User: The target is the TF-B3 domain-containing protein from Saliceae, and the binder is a nanobody. Each chain is numbered in order from its first residue.
Target sequence: MENFTKKLDSTDVQRRLTLPENCLKDFPKDHEANLKFKDEEGQVWTFRCRVSPGRSSKPALSGDWFSFVRKKGLSTGDVIVIISDKEKDVAAGEHFKIKIKKSASTHHQN
Starting nanobody sequence: DVQLVESGGGLVQPGGSLRLSCAASESIGIFQAMAWYRQGPGEQRELVAVIIVPALIYYADSVKGRFTISRDNAKNMVYLLMSNLRPEDTAVYYCNRGGRSPWGQGTQVTVSS

Computed backbone of the complex, before any changes:
Amino acid sequence: MENFTKKLDSTDVQRRLTLPENCLKDFPKDHEANLKFKDEEGQVWTFRCRVSPGRSSKPALSGDWFSFVRKKGLSTGDVIVIISDKEKDVAAGEHFKIKIKKSASTHHQN
Amino acid sequence: DVQLVESGGGLVQPGGSLRLSCAASESIGIFQAMAWYRQGPGEQRELVAVIIVPALIYYADSVKGRFTISRDNAKNMVYLLMSNLRPEDTAVYYCNRGGRSPWGQGTQVTVSS
Repeated sequence: MENFTKKLDSTDVQRRLTLPENCLKDFPKDHEANLKFKDEEGQVWTFRCRVSPGRSSKPALSGDWFSFVRKKGLSTGDVIVIISDKEKDVAAGEHFKIKIKKSASTHHQN
Repeated sequence: DVQLVESGGGLVQPGGSLRLSCAASESIGIFQAMAWYRQGPGEQRELVAVIIVPALIYYADSVKGRFTISRDNAKNMVYLLMSNLRPEDTAVYYCNRGGRSPWGQGTQVTVSS
């Protein structure tokens, strides 16, 4: 199973999950798709993936992402793991699994 | 760095089909854009197709409807299925990750009667 693992930074928690940089300067225009992610409780979230041409742009997941962060109580330093589900075809949409690993040093609010 | 090795090229008659493969030396990130380029005789290298995830694919107009890009991350493979080949598809085909140098050797596709 192929994974994407990221330790969340402040942008990820506050705005959108940034993905690894893509250096395809020839990608001719903005492109986006809604991708479906199933969490460990079976709830399905729809994250919008947007890819822009150029070296200075990172692709990012938005849409339900911020609601997901709030619902799961994610903080900077927490780790997310995304697993591609290869059994789904393109016509049925993308299906991923998303897991959370909480940081050992979680910030507390009094 | 990931090393990418292209294969599956050859001589084919017009209207024929070929499947190109791109083997990566290690895992390709599931959101890493992967692309096929080609360079014909005396031509500049041109983008043929890009895949990020199956829902995010681009094809050059000259190949749309005839070529299909896909990836299998568990096998560290990227594919280009070429159908209804034409003499103008004759080129060295390259697989690349994010437009990074150096380019591999590529795989030669020759469409000739």
Every structure and every verdict on binding here is computed; none has been tested by experiment. The first round is A33L, in CDR1. What does A33 do, and how does the mutation fare?

Model: The binder's A33 packs on the target's N22 and L24, and its backbone hydrogen-bonds to N22. With A33L, predicted binding is unchanged, so the parent sequence stays as it is. L33 packs on the target's F27 instead, and the hydrogen bond to N22 is gone. Perhaps the larger nonpolar side chain gains about as much as the lost contacts cost.

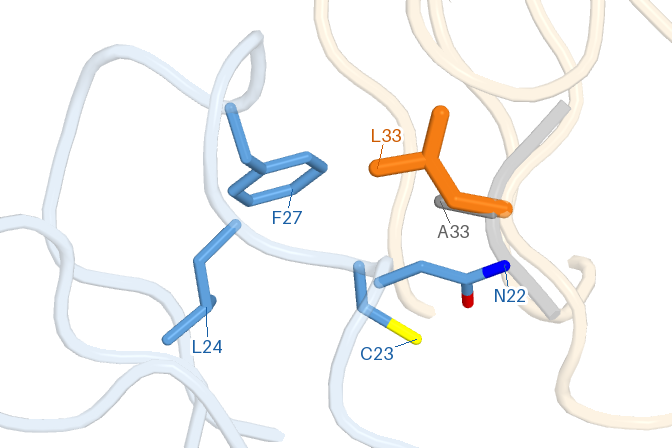
Close-up of A33L, with the old side chain in gray, the new one in orange and the target's N22, C23, L24 and F27 in blue. Only one of the repeated predictions is pictured each time, with dashes for its possible hydrogen bonds; the discussion ignores those that don't recur across predictions.

User: The next round makes two mutations together: G29N in CDR1 and L56F in CDR2. What are those residues doing beforehand?

Model: G29 has no steady contact with the target. L56 packs on the target's H31, E32, A33 and C49. The predicted effect of the pair is strongly positive, and both mutations enter the parent sequence. F56 keeps all of L56's contacts and adds L24, F27 and V51, while N29 only grazes E2, N3 and F4. Nearby, the binder's Q32 switches its hydrogen bond from N22 to the backbone of C23. The broad aromatic ring of F56 probably helps by covering more nonpolar surface, but this round alone can't divide the credit.

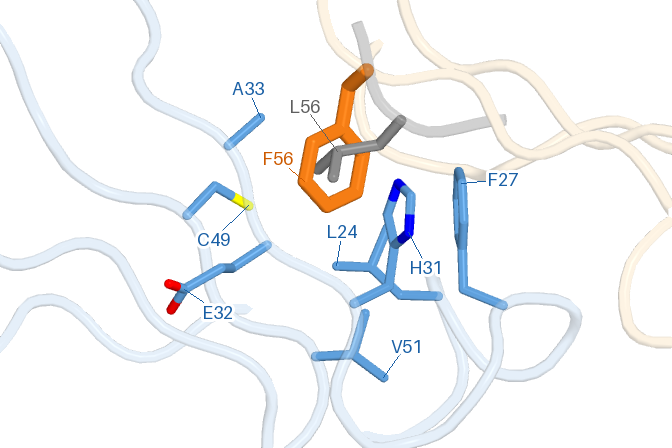
Close-up of L56F, with the target's L24, F27, H31, E32, A33, C49 and V51.

User: Now I52R, also in CDR2. What would the arginine replace?

Model: It replaces an isoleucine that, in the new parent sequence, packs on the target's L24 and F27. The calculation strongly disfavors I52R, and the parent sequence is kept. No trustworthy placement of the variant emerges, so there are no new contacts to read. A likely reason is that a long, charged side chain is poorly suited to a spot lined by leucine and phenylalanine.

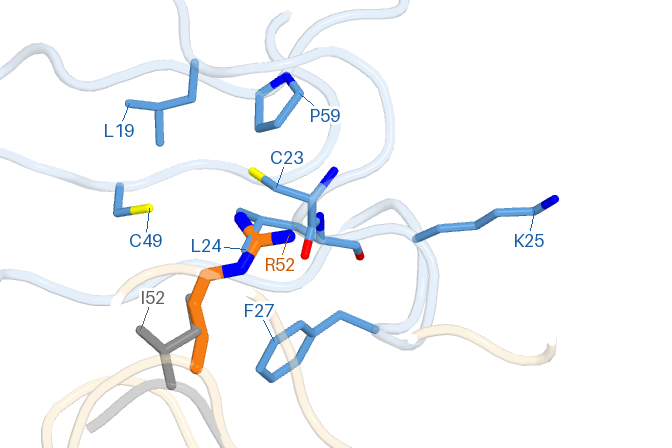
Close-up of I52R, the variant laid onto the parent's pose, with the target's L19, C23, L24, K25, F27, C49 and P59.

User: What about Q32V in CDR1?

Model: Q32 is a polar contact in a largely greasy interface: its side chain hydrogen-bonds to the backbone of the target's C23. Predicted binding is strongly reduced by Q32V, which is dropped. The model can't dock this variant with any confidence. Valine's side chain can't form hydrogen bonds, so the loss of that link may be what hurts.

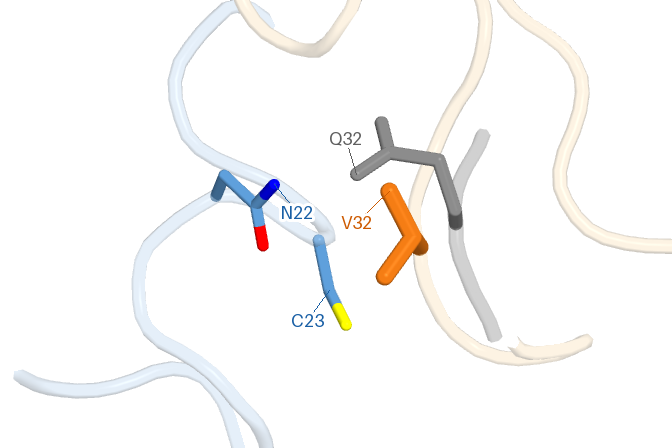
Close-up of Q32V, with the target's N22 and C23.

User: Next door is F31. The round is F31Y, which keeps the ring and adds a hydroxyl.

Model: F31 packs on five nonpolar target residues: F4, L19, F37, I82 and F96. For so small a change the predicted effect is strikingly negative, and F31 stays. The tyrosine version yields no reliable pose. The added hydroxyl is polar, and burying it among these side chains is probably unfavorable.

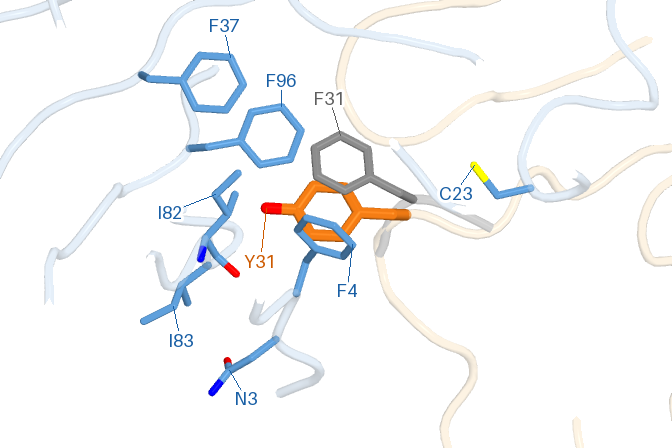
Close-up of F31Y, the variant laid onto the parent's pose, with the target's N3, F4, C23, F37, I82, I83 and F96.

User: And I30T, one position earlier in CDR1?

Model: I30 reaches the target's E2, N3, F4, I82, I83 and F96, one of the widest sets of contacts in the binder. I30T is strongly disfavored by the calculation, so isoleucine remains. Once more the prediction settles on no dependable arrangement. Threonine is smaller and more polar than isoleucine, which likely weakens the packing against this mostly nonpolar patch.

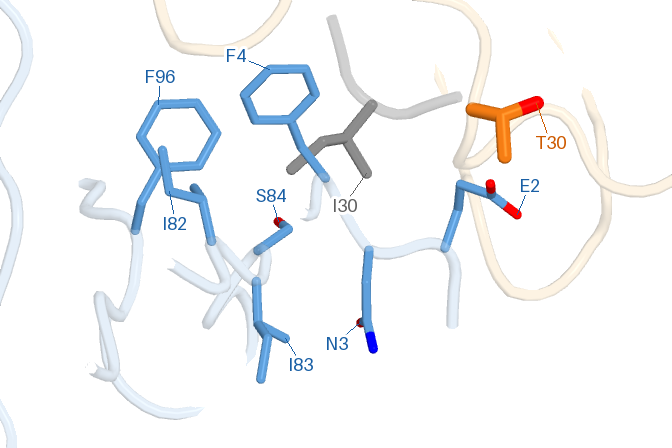
Close-up of I30T, the variant laid onto the parent's pose, with the target's E2, N3, F4, I82, I83, S84 and F96.

User: Back to position 31, this time with F31S. The parent sequence still has F31 on F4, L19, F37, I82 and F96, correct?

Model: Yes, those same five target residues. With serine, predicted binding falls sharply, and the mutation is not carried forward. The variant's position on the target can't be modelled with confidence. Serine is both small and polar, so it offers little to a nonpolar cluster.

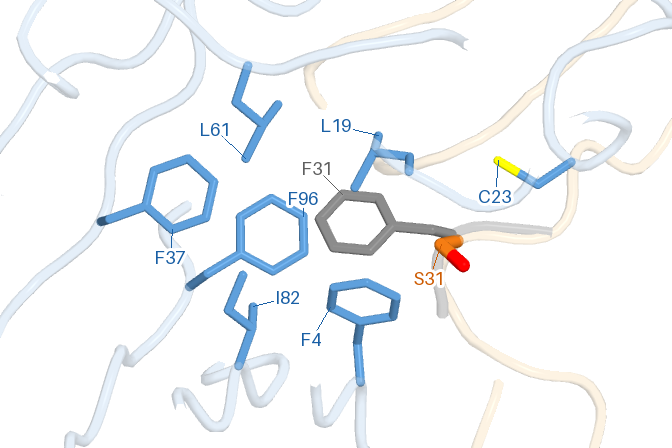
Close-up of F31S, the variant laid onto the parent's pose, with the target's F4, L19, C23, F37, L61, I82 and F96.

User: F56L puts the original leucine back while leaving N29 in place. What does that show?

Model: It isolates position 56. F56 packs on the target's L24, F27, H31, E32, A33, C49 and V51. Predicted binding is reduced, though less drastically than in the rounds just before, and F56 is retained. L56 keeps only H31, E32, A33 and C49, and Q32's hydrogen bond to the backbone of C23 disappears too. So the phenylalanine does seem to matter in its own right, probably through its greater nonpolar reach.

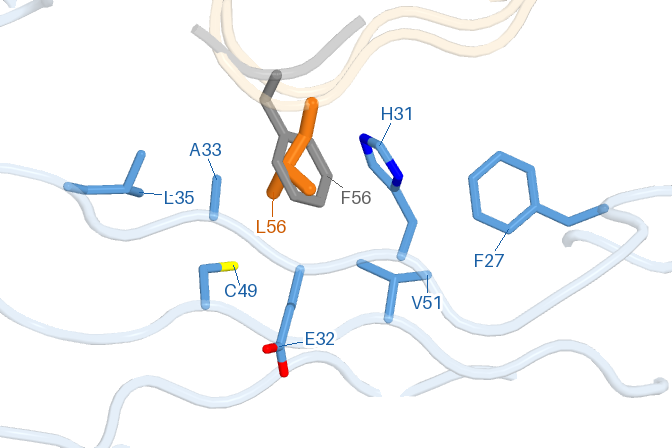
Close-up of F56L, with the target's F27, H31, E32, A33, L35, C49 and V51.

User: Position 30 again: I30S. The isoleucine still covers E2, N3, F4, I82, I83 and F96. Does serine manage there?

Model: No. The predicted effect is strongly negative, and I30 stays. As with threonine, no credible pose is found. Serine has even less nonpolar surface to set against the target's F4, I82 and F96, which fits the result.

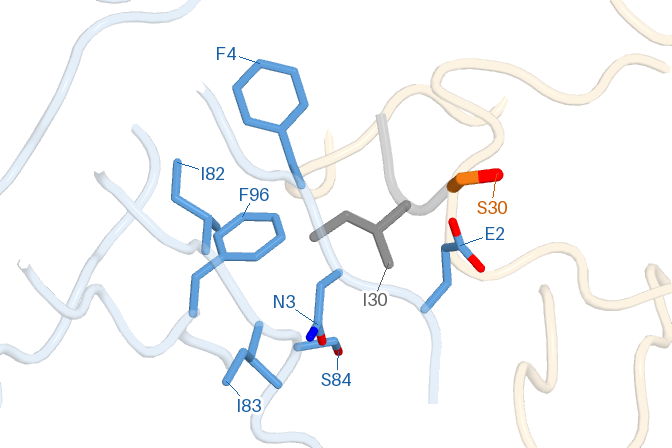
Close-up of I30S, the variant laid onto the parent's pose, with the target's E2, N3, F4, I82, I83, S84 and F96.

User: Then try I30L, which keeps the side chain nonpolar and about the same size, against the same six target residues.

Model: Even this is strongly disfavored by the calculation, and the parent sequence is unchanged. The docking is too uncertain to give contacts. Since leucine matches isoleucine in size and greasiness, those properties can't be the whole story. Shape may be: the two side chains branch at different points.

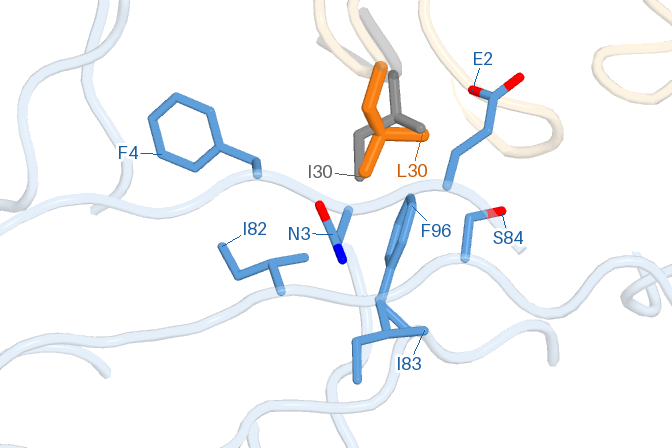
Close-up of I30L, with the target's E2, N3, F4, I82, I83, S84 and F96.

User: If a larger side chain helps at position 56, would F56W go further? F56 currently touches L24, F27, H31, E32, A33, C49 and V51.

Model: It doesn't: predicted binding is greatly reduced, and F56 holds its place. The tryptophan variant gives no interface clear enough to describe. Tryptophan is aromatic too, but bulkier, so the likeliest problem is a lack of room.

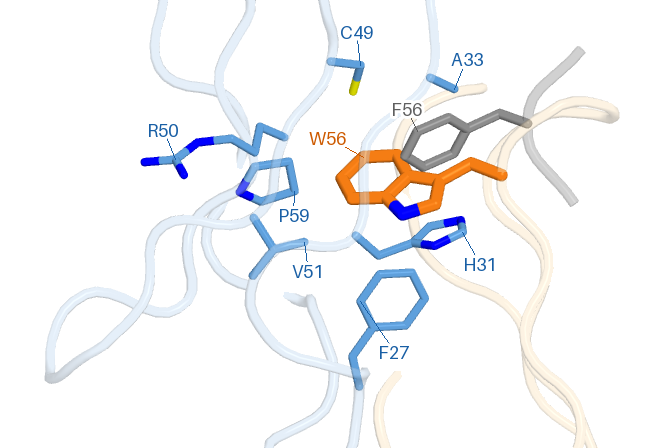
Close-up of F56W, with the target's F27, H31, A33, C49, R50, V51 and P59.

User: The next round pairs two CDR1 mutations, N29Y and A35R. Where do those residues sit?

Model: N29 lies lightly against the target's E2, N3 and F4, and A35 packs on D26. The pair is strongly disfavored, and neither mutation is kept. No convincing pose appears, despite arginine's charge being opposite to that of D26. Both new side chains are much larger than the old ones, so crowding is plausible, but nothing here shows which mutation does the damage.

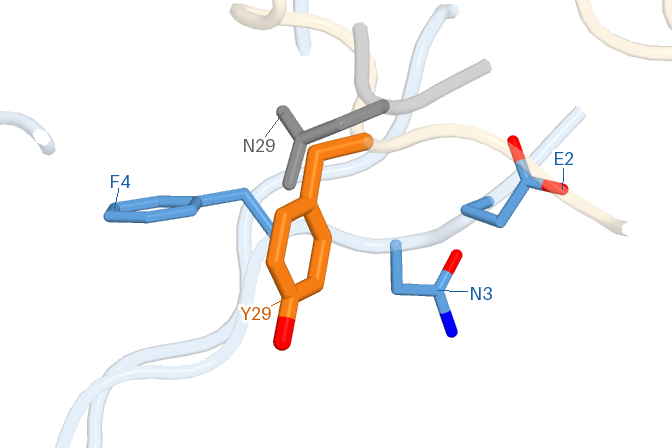
Close-up of N29Y, with the target's E2, N3 and F4.

User: One more at position 31: F31L. It gives up the ring but stays nonpolar. The phenylalanine's partners are still F4, L19, F37, I82 and F96.

Model: This time predicted binding is improved, and L31 joins N29 and F56 in the parent sequence. L31 itself touches less, only the target's F4 and F96. Its neighbors change as well: N29's side chain now hydrogen-bonds to the backbone of N3, and I30 pairs with E2 backbone to backbone. Those new links may explain the gain, since the contacts at position 31 alone do not. Leucine at least avoids the polarity that tyrosine and serine bring.

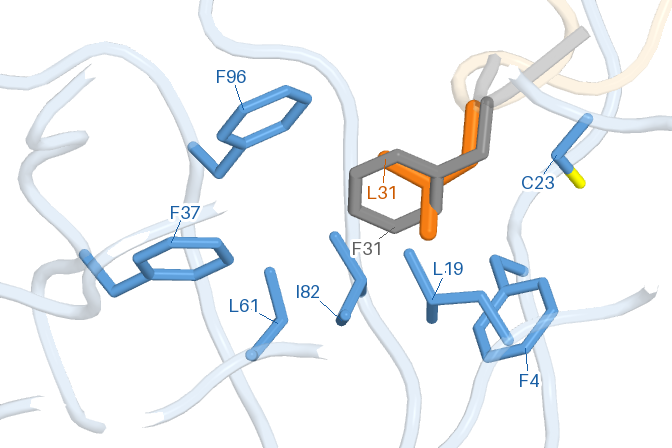
Close-up of F31L, with the target's F4, L19, C23, F37, L61, I82 and F96.

User: On that new parent sequence comes I52L, in CDR2. I52 packs on the target's L24 and F27. Does swapping one nonpolar side chain for another matter?

Model: The calculation favors it, and L52 is carried forward. L52 packs on the same two residues, L24 and F27. Elsewhere, L31 regains L19, A33 regains L24 and F56 regains V51, while Y58 lets go of H31. Leucine's different shape may allow a slightly better overall fit, but the contacts at position 52 don't explain the gain by themselves.

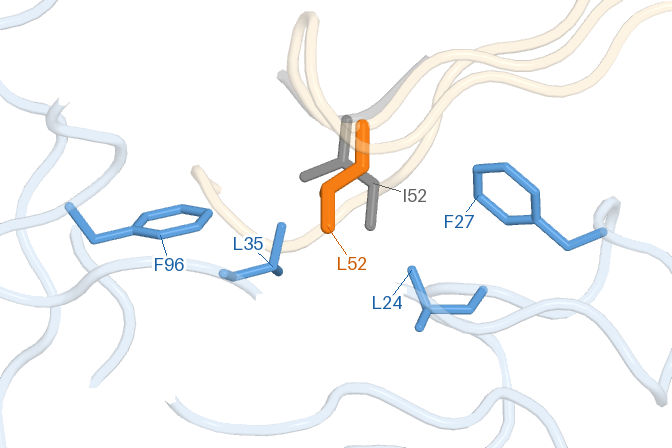
Close-up of I52L, with the target's L24, F27, L35 and F96.

User: Now I57T, at the end of the same loop. What is I57's role?

Model: Its backbone hydrogen-bonds to the target's H31. Predicted binding is unchanged by I57T, so the parent sequence keeps isoleucine. T57 makes the same backbone hydrogen bond, which probably explains why the side chain matters so little.

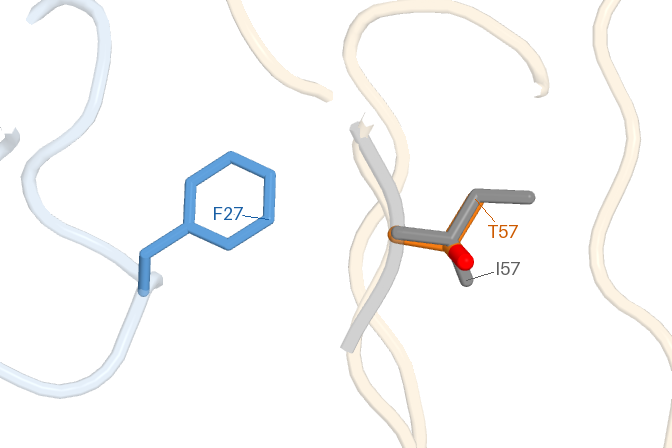
Close-up of I57T, with the target's F27.

User: Suppose I57T is combined with S27A, in CDR1. What does S27 contribute?

Model: The side chain of S27 hydrogen-bonds to the backbone of the target's M1, and the residue packs on M1 and E2. Taken together, the two mutations leave the prediction about where it was, and neither is adopted. A27 still packs on M1 but can't make the hydrogen bond, while T57 keeps its backbone link to H31. The bond from S27 may simply count for little at the edge of the interface.

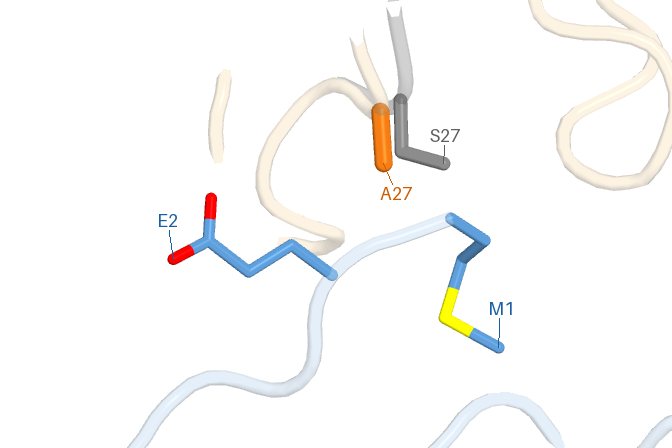
Close-up of S27A from the round pairing it with I57T, with the target's M1 and E2.

User: And S27A alone, with I57 left in place?

Model: S27 starts with the same hydrogen bond to M1 and the same packing on M1 and E2. Again there is no real change in predicted binding, and serine stays. A27 packs on both residues without the hydrogen bond. That supports the idea that this polar link adds little to the computed result.

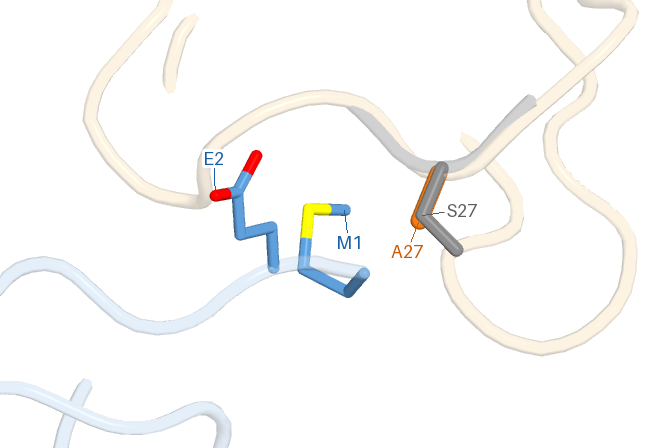
Close-up of S27A on its own, with the target's M1 and E2.

User: The next round joins V50L and I57P, both in CDR2. What is at stake?

Model: V50 packs on the target's D26 and F27, and I57 holds its backbone hydrogen bond to H31. Predicted binding is reduced, and both mutations are dropped. L50 keeps F27 but loses D26, while P57 merely brushes H31 with no hydrogen bond. Contacts from I30 to F4 and from A33 to L24 and F27 also vanish. Because threonine at 57 keeps the bond and does no harm, its loss with proline is a reasonable suspect, but V50L could share the blame.

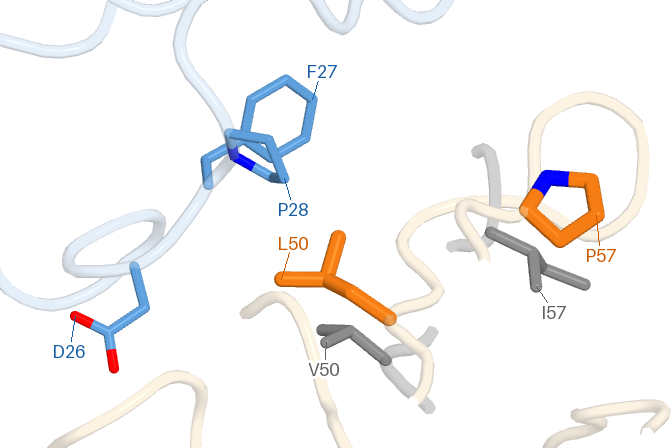
Close-up of V50L and I57P, with the target's D26, F27 and P28.

User: Then N29S. N29 now hydrogen-bonds through its side chain to the backbone of the target's N3 and packs on F4. Can serine stand in?

Model: Apparently so: predicted binding is unchanged, and N29 stays. S29 just skims E2 and F4, without the hydrogen bond, while the binder's A55 picks up a contact with H95. The link to N3 therefore looks dispensable in the calculation, though the contacts don't show what makes up for it.

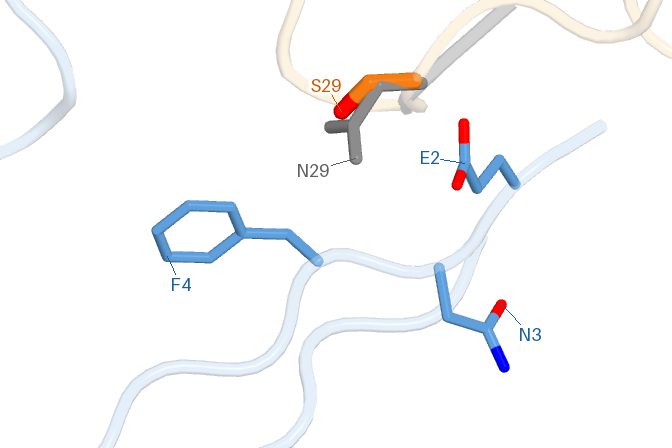
Close-up of N29S, with the target's E2, N3 and F4.

User: Which sequence is the overall best, and how does it compare with the start?

Model: The best carries G29N, F31L, I52L and L56F, and its predicted binding is far better than that of the starting nanobody.
Final nanobody sequence: DVQLVESGGGLVQPGGSLRLSCAASESINILQAMAWYRQGPGEQRELVAVILVPAFIYYADSVKGRFTISRDNAKNMVYLLMSNLRPEDTAVYYCNRGGRSPWGQGTQVTVSS

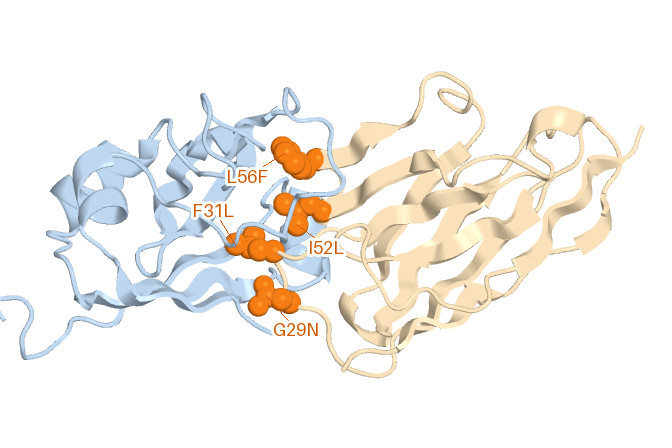
The whole final complex, with the target in pale blue, the binder in pale orange and the side chains that differ from the start as orange spheres.

User: So what does this target want from a binder?

Model: The predictions favor a nonpolar core flanked by a few well-placed hydrogen bonds. In CDR1, position 30 calls for isoleucine, which meets the target's F4, I82 and F96; threonine, serine and even leucine do badly there. Position 31, facing F4, L19 and F96, needs a nonpolar side chain, with leucine preferred to phenylalanine and the polar tyrosine and serine best avoided. Position 32 should keep glutamine, whose side chain reaches the backbone of C23.

In CDR2, position 52 suits leucine, or isoleucine as second choice, against L24 and F27; arginine is a poor match. Position 56 wants phenylalanine, which spreads across F27, H31, A33, C49 and their neighbors. Leucine covers less, and tryptophan appears to be too much.

Other positions are more forgiving. Serine or alanine serves at 27, and asparagine or serine at 29. G29N arrived together with L56F, so its own benefit is unproven. Isoleucine or threonine works at 57, where the backbone bond to H31 seems to be the part worth keeping. Proline there is suspect, as are leucine at 50, tyrosine at 29 and arginine at 35, but each was tried only in a pair, so the blame stays shared. Overall, the predictions favor matching the shape of the greasy patches and keeping polar or oversized side chains out of them.